Mutating an antibody Fv against an XRE family transcriptional regulator

Target, an XRE family transcriptional regulator: MENVQLASRIRAFRKLKGLTQQELAAGTGISLAILGTIERGNRKVSEQELERIASVLNISVEEMQGK

Starting Fv, with heavy (HC) and light (LC) chains each numbered sequentially: VH: EVQLVQSGAEVKKPGSSVKVSCKASGYTFNRYNISWVRQAPGQGLEWMGEILPIIGKTYYAQKFQGRVTITADESTSTAYMELSSLRSEDTAVYYCARFTLTSKVKSNYWGQGTLVTVSS VL: NFMLTQPHSVSESPGKTVTISCTRSSGSIRVTYVQWYQQRPGSAPTTVIYRNNNRPSGVPDRFSGSIDSSSNSASLTISGLKTEDEADYYCQSYDIGTVSWVFGGGTKLTVL

A model of the two together, with the target as the first chain:
Amino acid sequence: MENVQLASRIRAFRKLKGLTQQELAAGTGISLAILGTIERGNRKVSEQELERIASVLNISVEEMQGK
Amino acid sequence: EVQLVQSGAEVKKPGSSVKVSCKASGYTFNRYNISWVRQAPGQGLEWMGEILPIIGKTYYAQKFQGRVTITADESTSTAYMELSSLRSEDTAVYYCARFTLTSKVKSNYWGQGTLVTVSS
Amino acid sequence: NFMLTQPHSVSESPGKTVTISCTRSSGSIRVTYVQWYQQRPGSAPTTVIYRNNNRPSGVPDRFSGSIDSSSNSASLTISGLKTEDEADYYCQSYDIGTVSWVFGGGTKLTVL
């Protein structure tokens, strides 16, 4: 999956759960600056970062990736 | 070693409120949601809501919206569920549970349950 | 919103194999993971399967979980059935659309 597609899906699921970027950053332990670049598609998401995000959102890693 | 220990059974009158506690141990309390689930006698499991303690975010099942309040106290690693305007159909065992989908967690865990009886 | 539908009851003899189904009413069963819980009378539920097909430590390998996209269902299979397996079994999944956990209605397993 391209960074832009993954970024778009992360943002969509975050909004479905009613979380701000600040709240998702707090829940994942990912800094707000890094989370912002992830959601804009300007950064490759590490496996660890994706697991942390998926955990807070209660979405499978496979669904996050559109698989 | 993950343990969720709940407060004891309660007998309540209709119209009152009940607050059940759930003390967590064996993991980093504020990193995982705590859910509340109830089970009326002879019936199935019914999810009521959850809280993610690190941000204080709560989610409630629509059926309980407006009657249930879920809170957490990070300093004591304790979650609370308060149900107001009690009716006889609220008689149930109330469970706290830690539900998560991360690959780093190898089970979901349940408290022992708290019987709440609502009778006049 | 979706529902998870389980048979109300199943029964089978010791040593045999039983399969308990959990069918999702709308949306794909693959959107999130399915968990299975065992509940003996008078006790809290315990996890026997998490993330579709994984067993917690201490759960015998005769318990297995699977999903089937074509029937939009999950299954709990218990082989080598023992009288101690007699319990209620619940499937569970997450609904991101309503931001809520969903349980199946439960299945009473009788071992005769």

All structures and binding effects here are computed, and none has been tested experimentally.

Round 1. Q: HC Arg31 lies near the similarly charged target Arg52, while HC Tyr59 rests against target Lys17 and hydrogen-bonds to its backbone. What follows from mutating arginine 31 to asparagine and tyrosine 59 to aspartate? A: Predicted affinity decreases, so the start is retained. Asn31's backbone bonds to target Ser55, but Asp59 only grazes Lys17, and HC Lys57 loses its bond to target Gly18. Those losses probably outweigh any relief from repulsion.

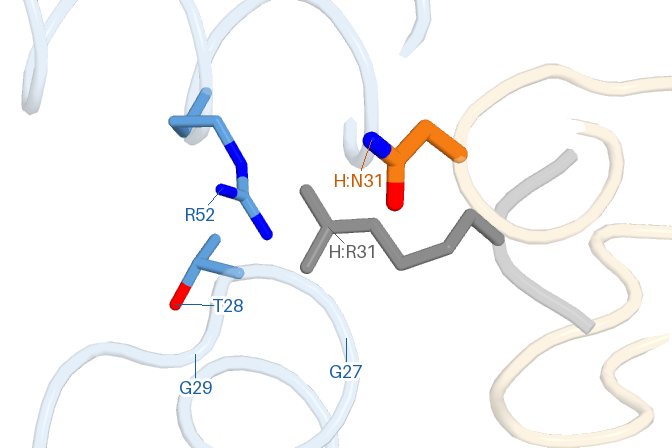
HC arginine 31 (gray) to asparagine (orange), with target Gly27, Thr28 and Arg52 (blue). Only one of the repeated predictions is pictured each time, with dashes for its possible hydrogen bonds; the text follows the consensus of the predictions, so the two can differ.

Round 2. Q: HC Leu52 grazes target Gly27 and Val56, HC Ile55 meets target Glu23, and LC Val99 meets target Lys17. What about leucine 52 to serine, isoleucine 55 to tyrosine and valine 99 to phenylalanine? A: The predicted loss is large. No reliable complex emerges, so contacts cannot explain it.

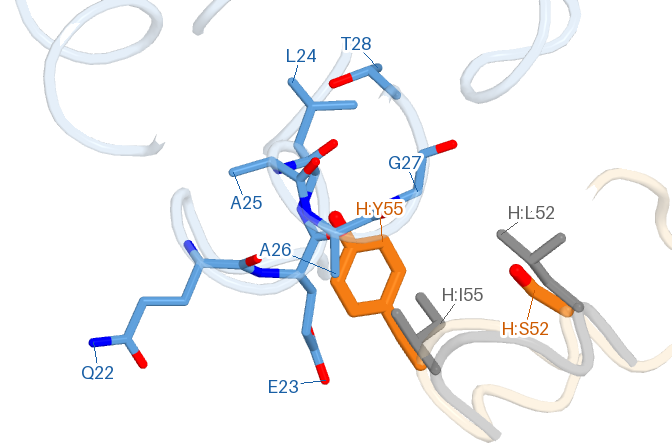
HC isoleucine 55 to tyrosine and leucine 52 to serine, overlaid on the earlier pose beside target Gln22 through Thr28.

Round 3. Q: LC Tyr94 hydrogen-bonds to target Lys17 and lies against target Asn58. How does tyrosine 94 to threonine fare with HC arginine 31 to aspartate, near target Arg52? A: It scores far below the start, with uncertain placement. Aspartate should suit a positive neighbor, so the missing ring is the likelier cause.

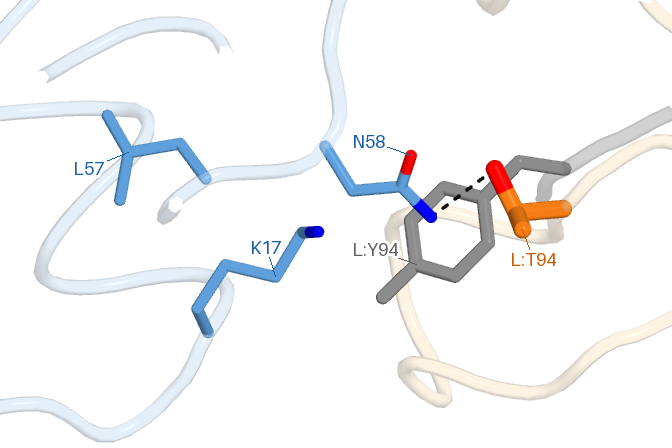
LC tyrosine 94 to threonine, with target Lys17 and Asn58.

Round 4. Q: HC Thr102 skims target Glu51 and Ser55, while LC Tyr33 contacts target Ser60 and hydrogen-bonds to Glu62. What do threonine 102 to alanine and tyrosine 33 to glycine do? A: Predicted affinity is about unchanged, and neither is kept. Gly33 loses contact, but Ala102 settles against Ser55 and HC Leu101's backbone bonds to target Asn58, perhaps compensating.

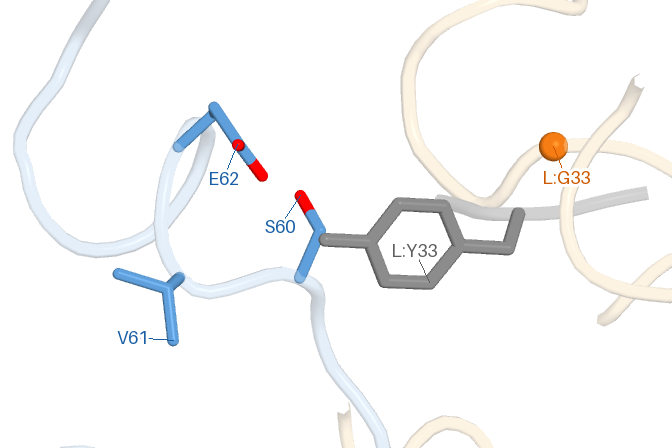
LC tyrosine 33 to glycine, with target Ser60 and Glu62.

Round 5. Q: What if HC threonine 102 to serine accompanies LC asparagine 54 to glutamate, at a CDR-L2 position without lasting target contact? A: A predicted gain makes this the best design so far. Ser102 only skims target Ser55, and Glu54 remains unengaged. HC Arg31 no longer lies close to target Arg52, which may help, but the mutated residues' own contacts explain little.

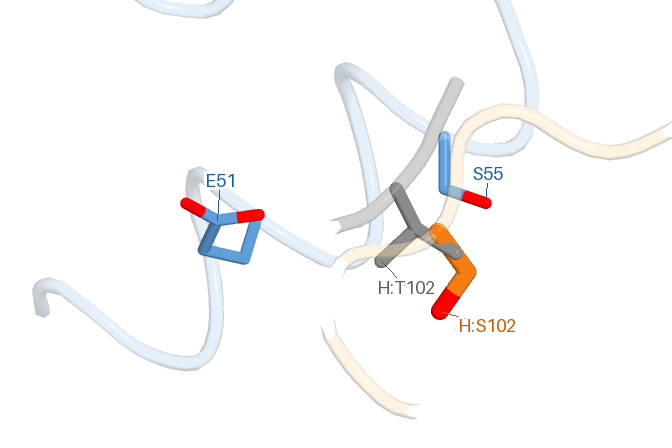
HC threonine 102 to serine, with target Glu51 and Ser55.

Round 6. Q: HC Ser103 hydrogen-bonds to target Glu51, while LC Tyr33 and Tyr94 lie against target Ser60 and Asn58, respectively. What comes of serine 103 to threonine, tyrosine 33 to asparagine and tyrosine 94 to tryptophan? A: Predicted affinity decreases sharply. Thr103 keeps the bond, but both LC contacts loosen. Since position 33 tolerates glycine in round 4, an ill-fitting Trp94 is the main suspect.

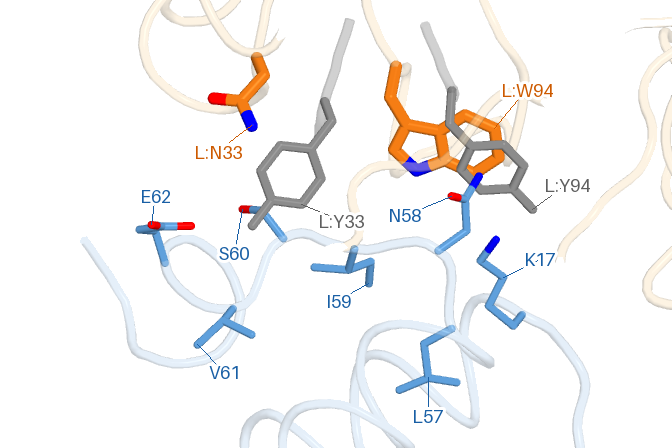
LC tyrosine 94 to tryptophan and tyrosine 33 to asparagine, with target Lys17, Asn58 and Ser60.

Round 7. Q: LC Thr32 bonds to target Asn58's backbone, and LC Ile96 nestles against target Phe13, Leu16 and Ile59. How do threonine 32 to tyrosine and isoleucine 96 to tryptophan fare? A: They bring a large predicted loss. Trp96 still covers that hydrophobic patch, but Tyr32 loses the bond. Despite new contacts elsewhere, LC Val31 loses a bond to target Ser60 and LC Val99 leaves target Lys17, suggesting that bulk displaces the loops.

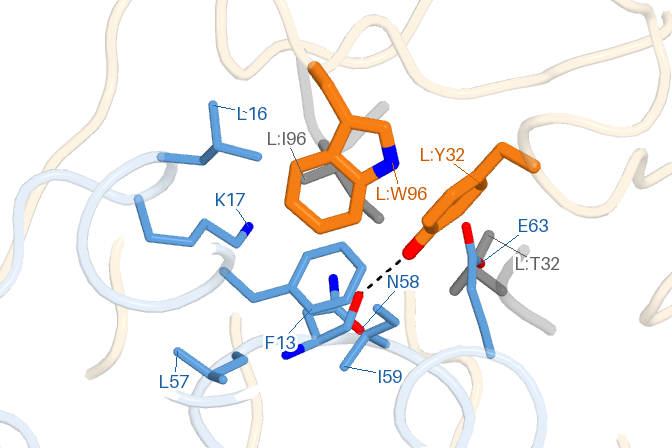
LC isoleucine 96 to tryptophan and threonine 32 to tyrosine, with target Phe13, Leu16 and Asn58.

Round 8. Q: In CDR-H3, HC Leu101 presses against target Asn58 and HC Lys104 sits near target Arg52. What about leucine 101 to glycine with lysine 104 to leucine? A: The pair scores below the best design so far. Leu104 finds no partner, and Gly101 merely brushes target Ser55 and Asn58. Lost packing plausibly costs more than removing the repulsion saves.

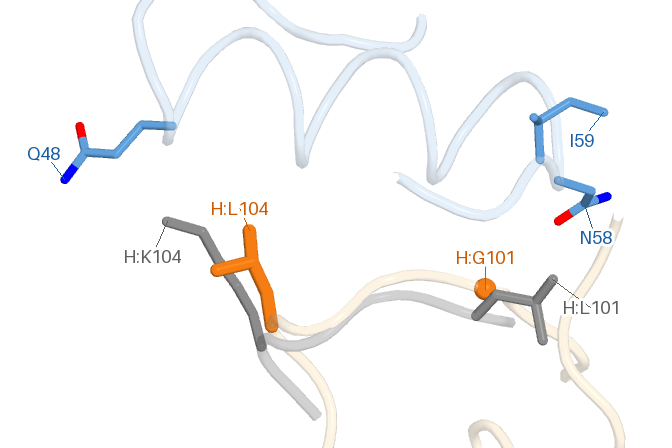
HC leucine 101 to glycine and lysine 104 to leucine, with target Gln48, Asn58 and Ile59.

Round 9. Q: LC Val31 contacts target Glu63 and bonds through its backbone to target Ser60, which LC Tyr33 also touches. What do valine 31 to lysine and tyrosine 33 to glycine change? A: Predicted affinity stays about level, and neither is kept. The Ser60 contacts disappear, but Lys31 still meets Glu63, and a salt bridge from LC Arg51 to target Glu62 may compensate.

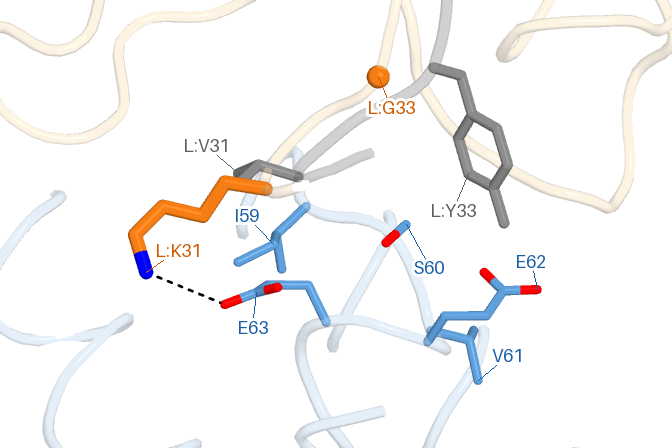
LC valine 31 to lysine and tyrosine 33 to glycine, with target Ser60, Glu62 and Glu63.

Round 10. Q: HC Ile55 touches target Glu23, and LC Tyr94 touches target Asn58. What happens with isoleucine 55 to methionine and tyrosine 94 to leucine? A: Predicted affinity decreases greatly, and the model gives no dependable pose. Replacing Tyr94 is again suspect, though not isolated.

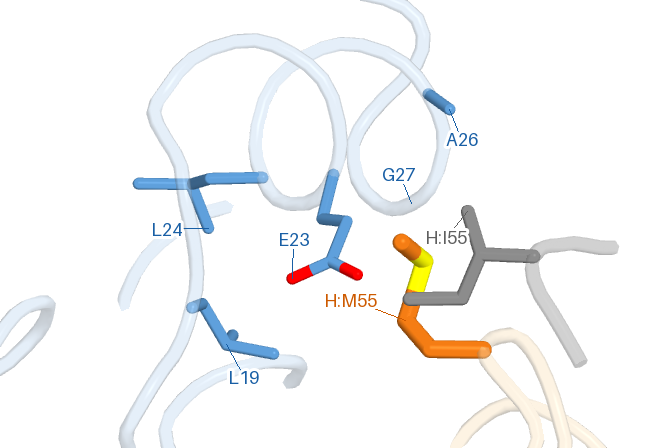
HC isoleucine 55 to methionine, with target Glu23 and Ala26.

Round 11. Q: HC Leu52 grazes target Gly27, while HC Tyr59 holds target Lys17. How do leucine 52 to isoleucine and tyrosine 59 to histidine compare? A: They score far below the best design so far. His59 preserves both Lys17 contacts, and Ile52 makes only glancing ones. LC Val31 loses a bond to target Ser60, but the contacts hardly explain so large a drop.

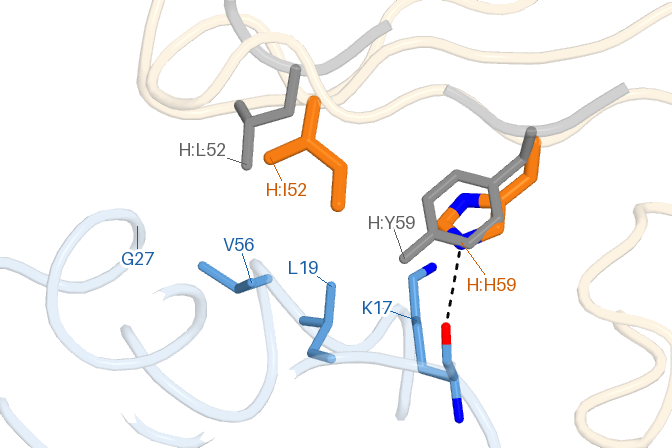
HC tyrosine 59 to histidine and leucine 52 to isoleucine, with target Lys17, Gly27 and Val56.

Round 12. Q: HC Asn33 has no stable contact, LC Val31 engages target Ser60 and Glu63, and LC Thr32 bonds to target Asn58's backbone. What follows from asparagine 33 to histidine, valine 31 to glycine and threonine 32 to serine? A: Predicted affinity increases, and all three are carried forward. HC His33 and Leu52 now pack against target Val56. Covering this nonpolar side chain may outweigh the lost LC hydrogen bonds and some lost packing elsewhere.

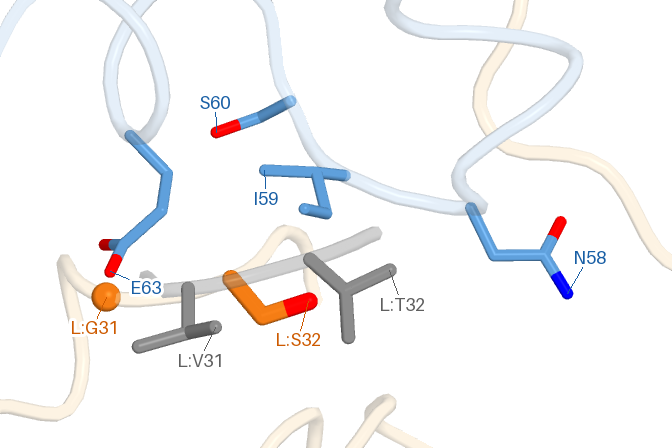
LC valine 31 to glycine and threonine 32 to serine, with target Asn58, Ser60 and Glu63.

Round 13. Q: HC Ser103 hydrogen-bonds to target Glu51, while LC Ser32 lacks a steady partner. What about serine 103 to glycine and serine 32 to glutamate? A: The result is a predicted gain, and both are kept. Gly103 gives up the Glu51 bonds, but Glu32 bonds to target Ser60's backbone and side chain, and LC Tyr33 settles against target Glu62. Glutamate's longer reach probably lets it accept bonds that serine cannot.

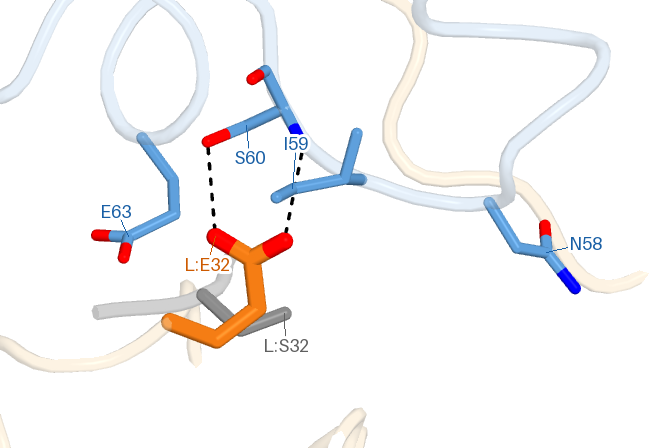
LC serine 32 to glutamate, with target Asn58, Ser60 and Glu63.

Round 14. Q: HC His33 contacts target Val56 and Asn58, HC Lys57 engages target Gly18 and Leu19, and LC Val99 meets target Lys17. How do histidine 33 to threonine, lysine 57 to glycine and valine 99 to methionine fare? A: A large predicted loss follows, without a trustworthy pose. Disturbing three contact points together may be too much.

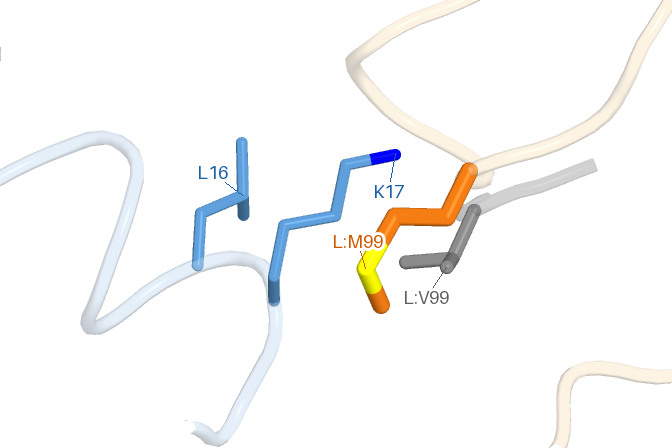
LC valine 99 to methionine, with target Leu16 and Lys17.

Round 15. Q: HC Glu50 and Ser102 hydrogen-bond to target Asn58 and Glu51, respectively. What if glutamate 50 to serine and serine 102 to tyrosine join LC valine 99 to tryptophan, beside target Lys17? A: Predicted affinity decreases steeply. The complex cannot be modeled reliably, leaving lost bonds and crowding as guesses.

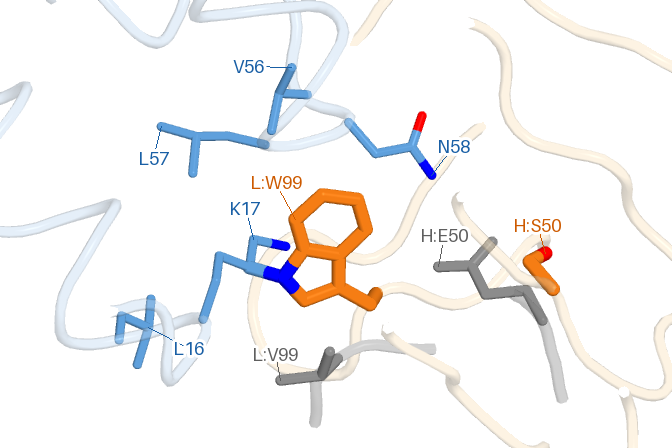
LC valine 99 to tryptophan and HC glutamate 50 to serine, with target Lys17 and Asn58.

Round 16. Q: In CDR-H2, HC Ile54 rests on target Gly27 and HC Tyr59 holds target Lys17. What do isoleucine 54 to glutamine and tyrosine 59 to tryptophan do? A: They roughly tie with the best design so far, which stays. Both preserve those contacts, and Trp59 also reaches target Leu19. Another large aromatic can apparently do tyrosine's job.

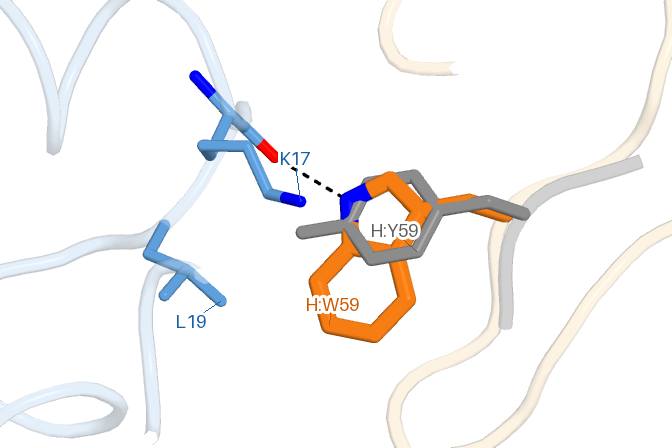
HC tyrosine 59 to tryptophan, with target Lys17 and Leu19.

Round 17. Q: HC Gly103 only skims target Glu51. What if glycine 103 to arginine accompanies HC isoleucine 54 to glutamine, at target Gly27? A: Predicted affinity hardly moves, so neither is adopted. Gln54 keeps its contact, while Arg103 forms salt bridges with target Glu47 and Glu62 and touches Val61. The cost of ordering and desolvating arginine may cancel the benefit.

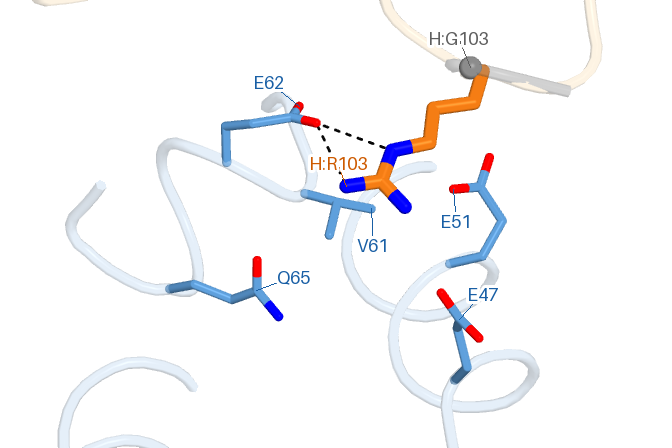
HC glycine 103 to arginine, with target Glu47, Val61 and Glu62.

Round 18. Q: HC Thr100 grazes target Asn58, HC Ser102 bonds to target Glu51, and LC Gly31 skims target Glu63. What comes of threonine 100 to isoleucine, serine 102 to arginine and glycine 31 to valine? A: The predicted loss is large. Ile100 and Val31 remain marginal, while Arg102 spreads across target Glu51, Ala54, Ser55 and Ser60. Its bulk may shift the interface, since HC Glu50 and LC Glu32 each lose a hydrogen bond.

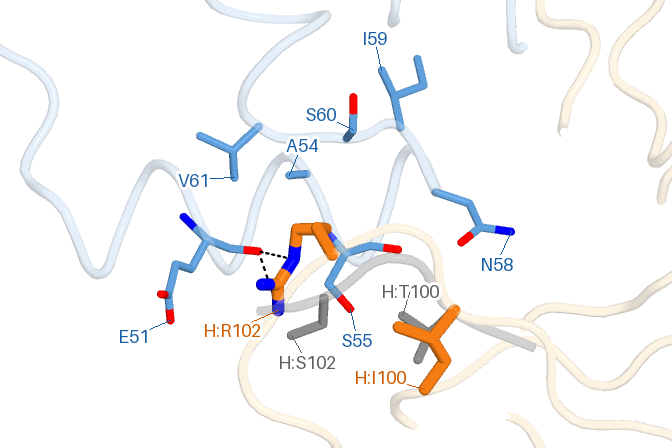
HC serine 102 to arginine and threonine 100 to isoleucine, with target Glu51, Ser55 and Asn58.

The overall best comes from round 13 and scores far above the start, with a confidently modeled interface. It carries HC His33, Ser102 and Gly103, and LC Gly31, Glu32 and Glu54: VH: EVQLVQSGAEVKKPGSSVKVSCKASGYTFNRYHISWVRQAPGQGLEWMGEILPIIGKTYYAQKFQGRVTITADESTSTAYMELSSLRSEDTAVYYCARFTLSGKVKSNYWGQGTLVTVSS VL: NFMLTQPHSVSESPGKTVTISCTRSSGSIRGEYVQWYQQRPGSAPTTVIYRNNERPSGVPDRFSGSIDSSSNSASLTISGLKTEDEADYYCQSYDIGTVSWVFGGGTKLTVL

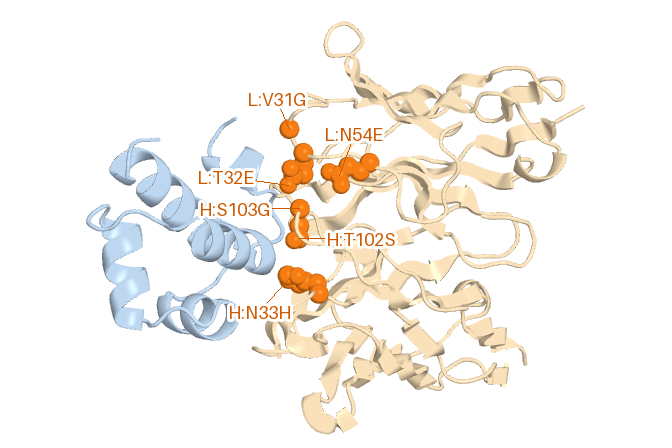
The final complex, with the target pale blue, the binder pale orange and side chains differing from the start as orange spheres.

The predictions favor a binder that grips two target regions. Around target Lys17, they favor a large aromatic at HC 59, tyrosine at LC 94, compact aliphatic residues at LC 96 and 99, and HC Lys57 bonding to the target backbone. From target Glu51 to Glu62, they favor packing by HC His33, Leu52 and Leu101, carboxylates at HC 50 and LC 32 for target Asn58 and Ser60, and a small residue at HC 102.

LC 33, HC 54 and HC 103 appear more forgiving. The predictions disfavor replacing LC Tyr94 or adding bulk at LC 96, LC 99 or HC 102, although each such mutation comes with others, so individual blame is uncertain. Extra contacts alone do not ensure a predicted gain.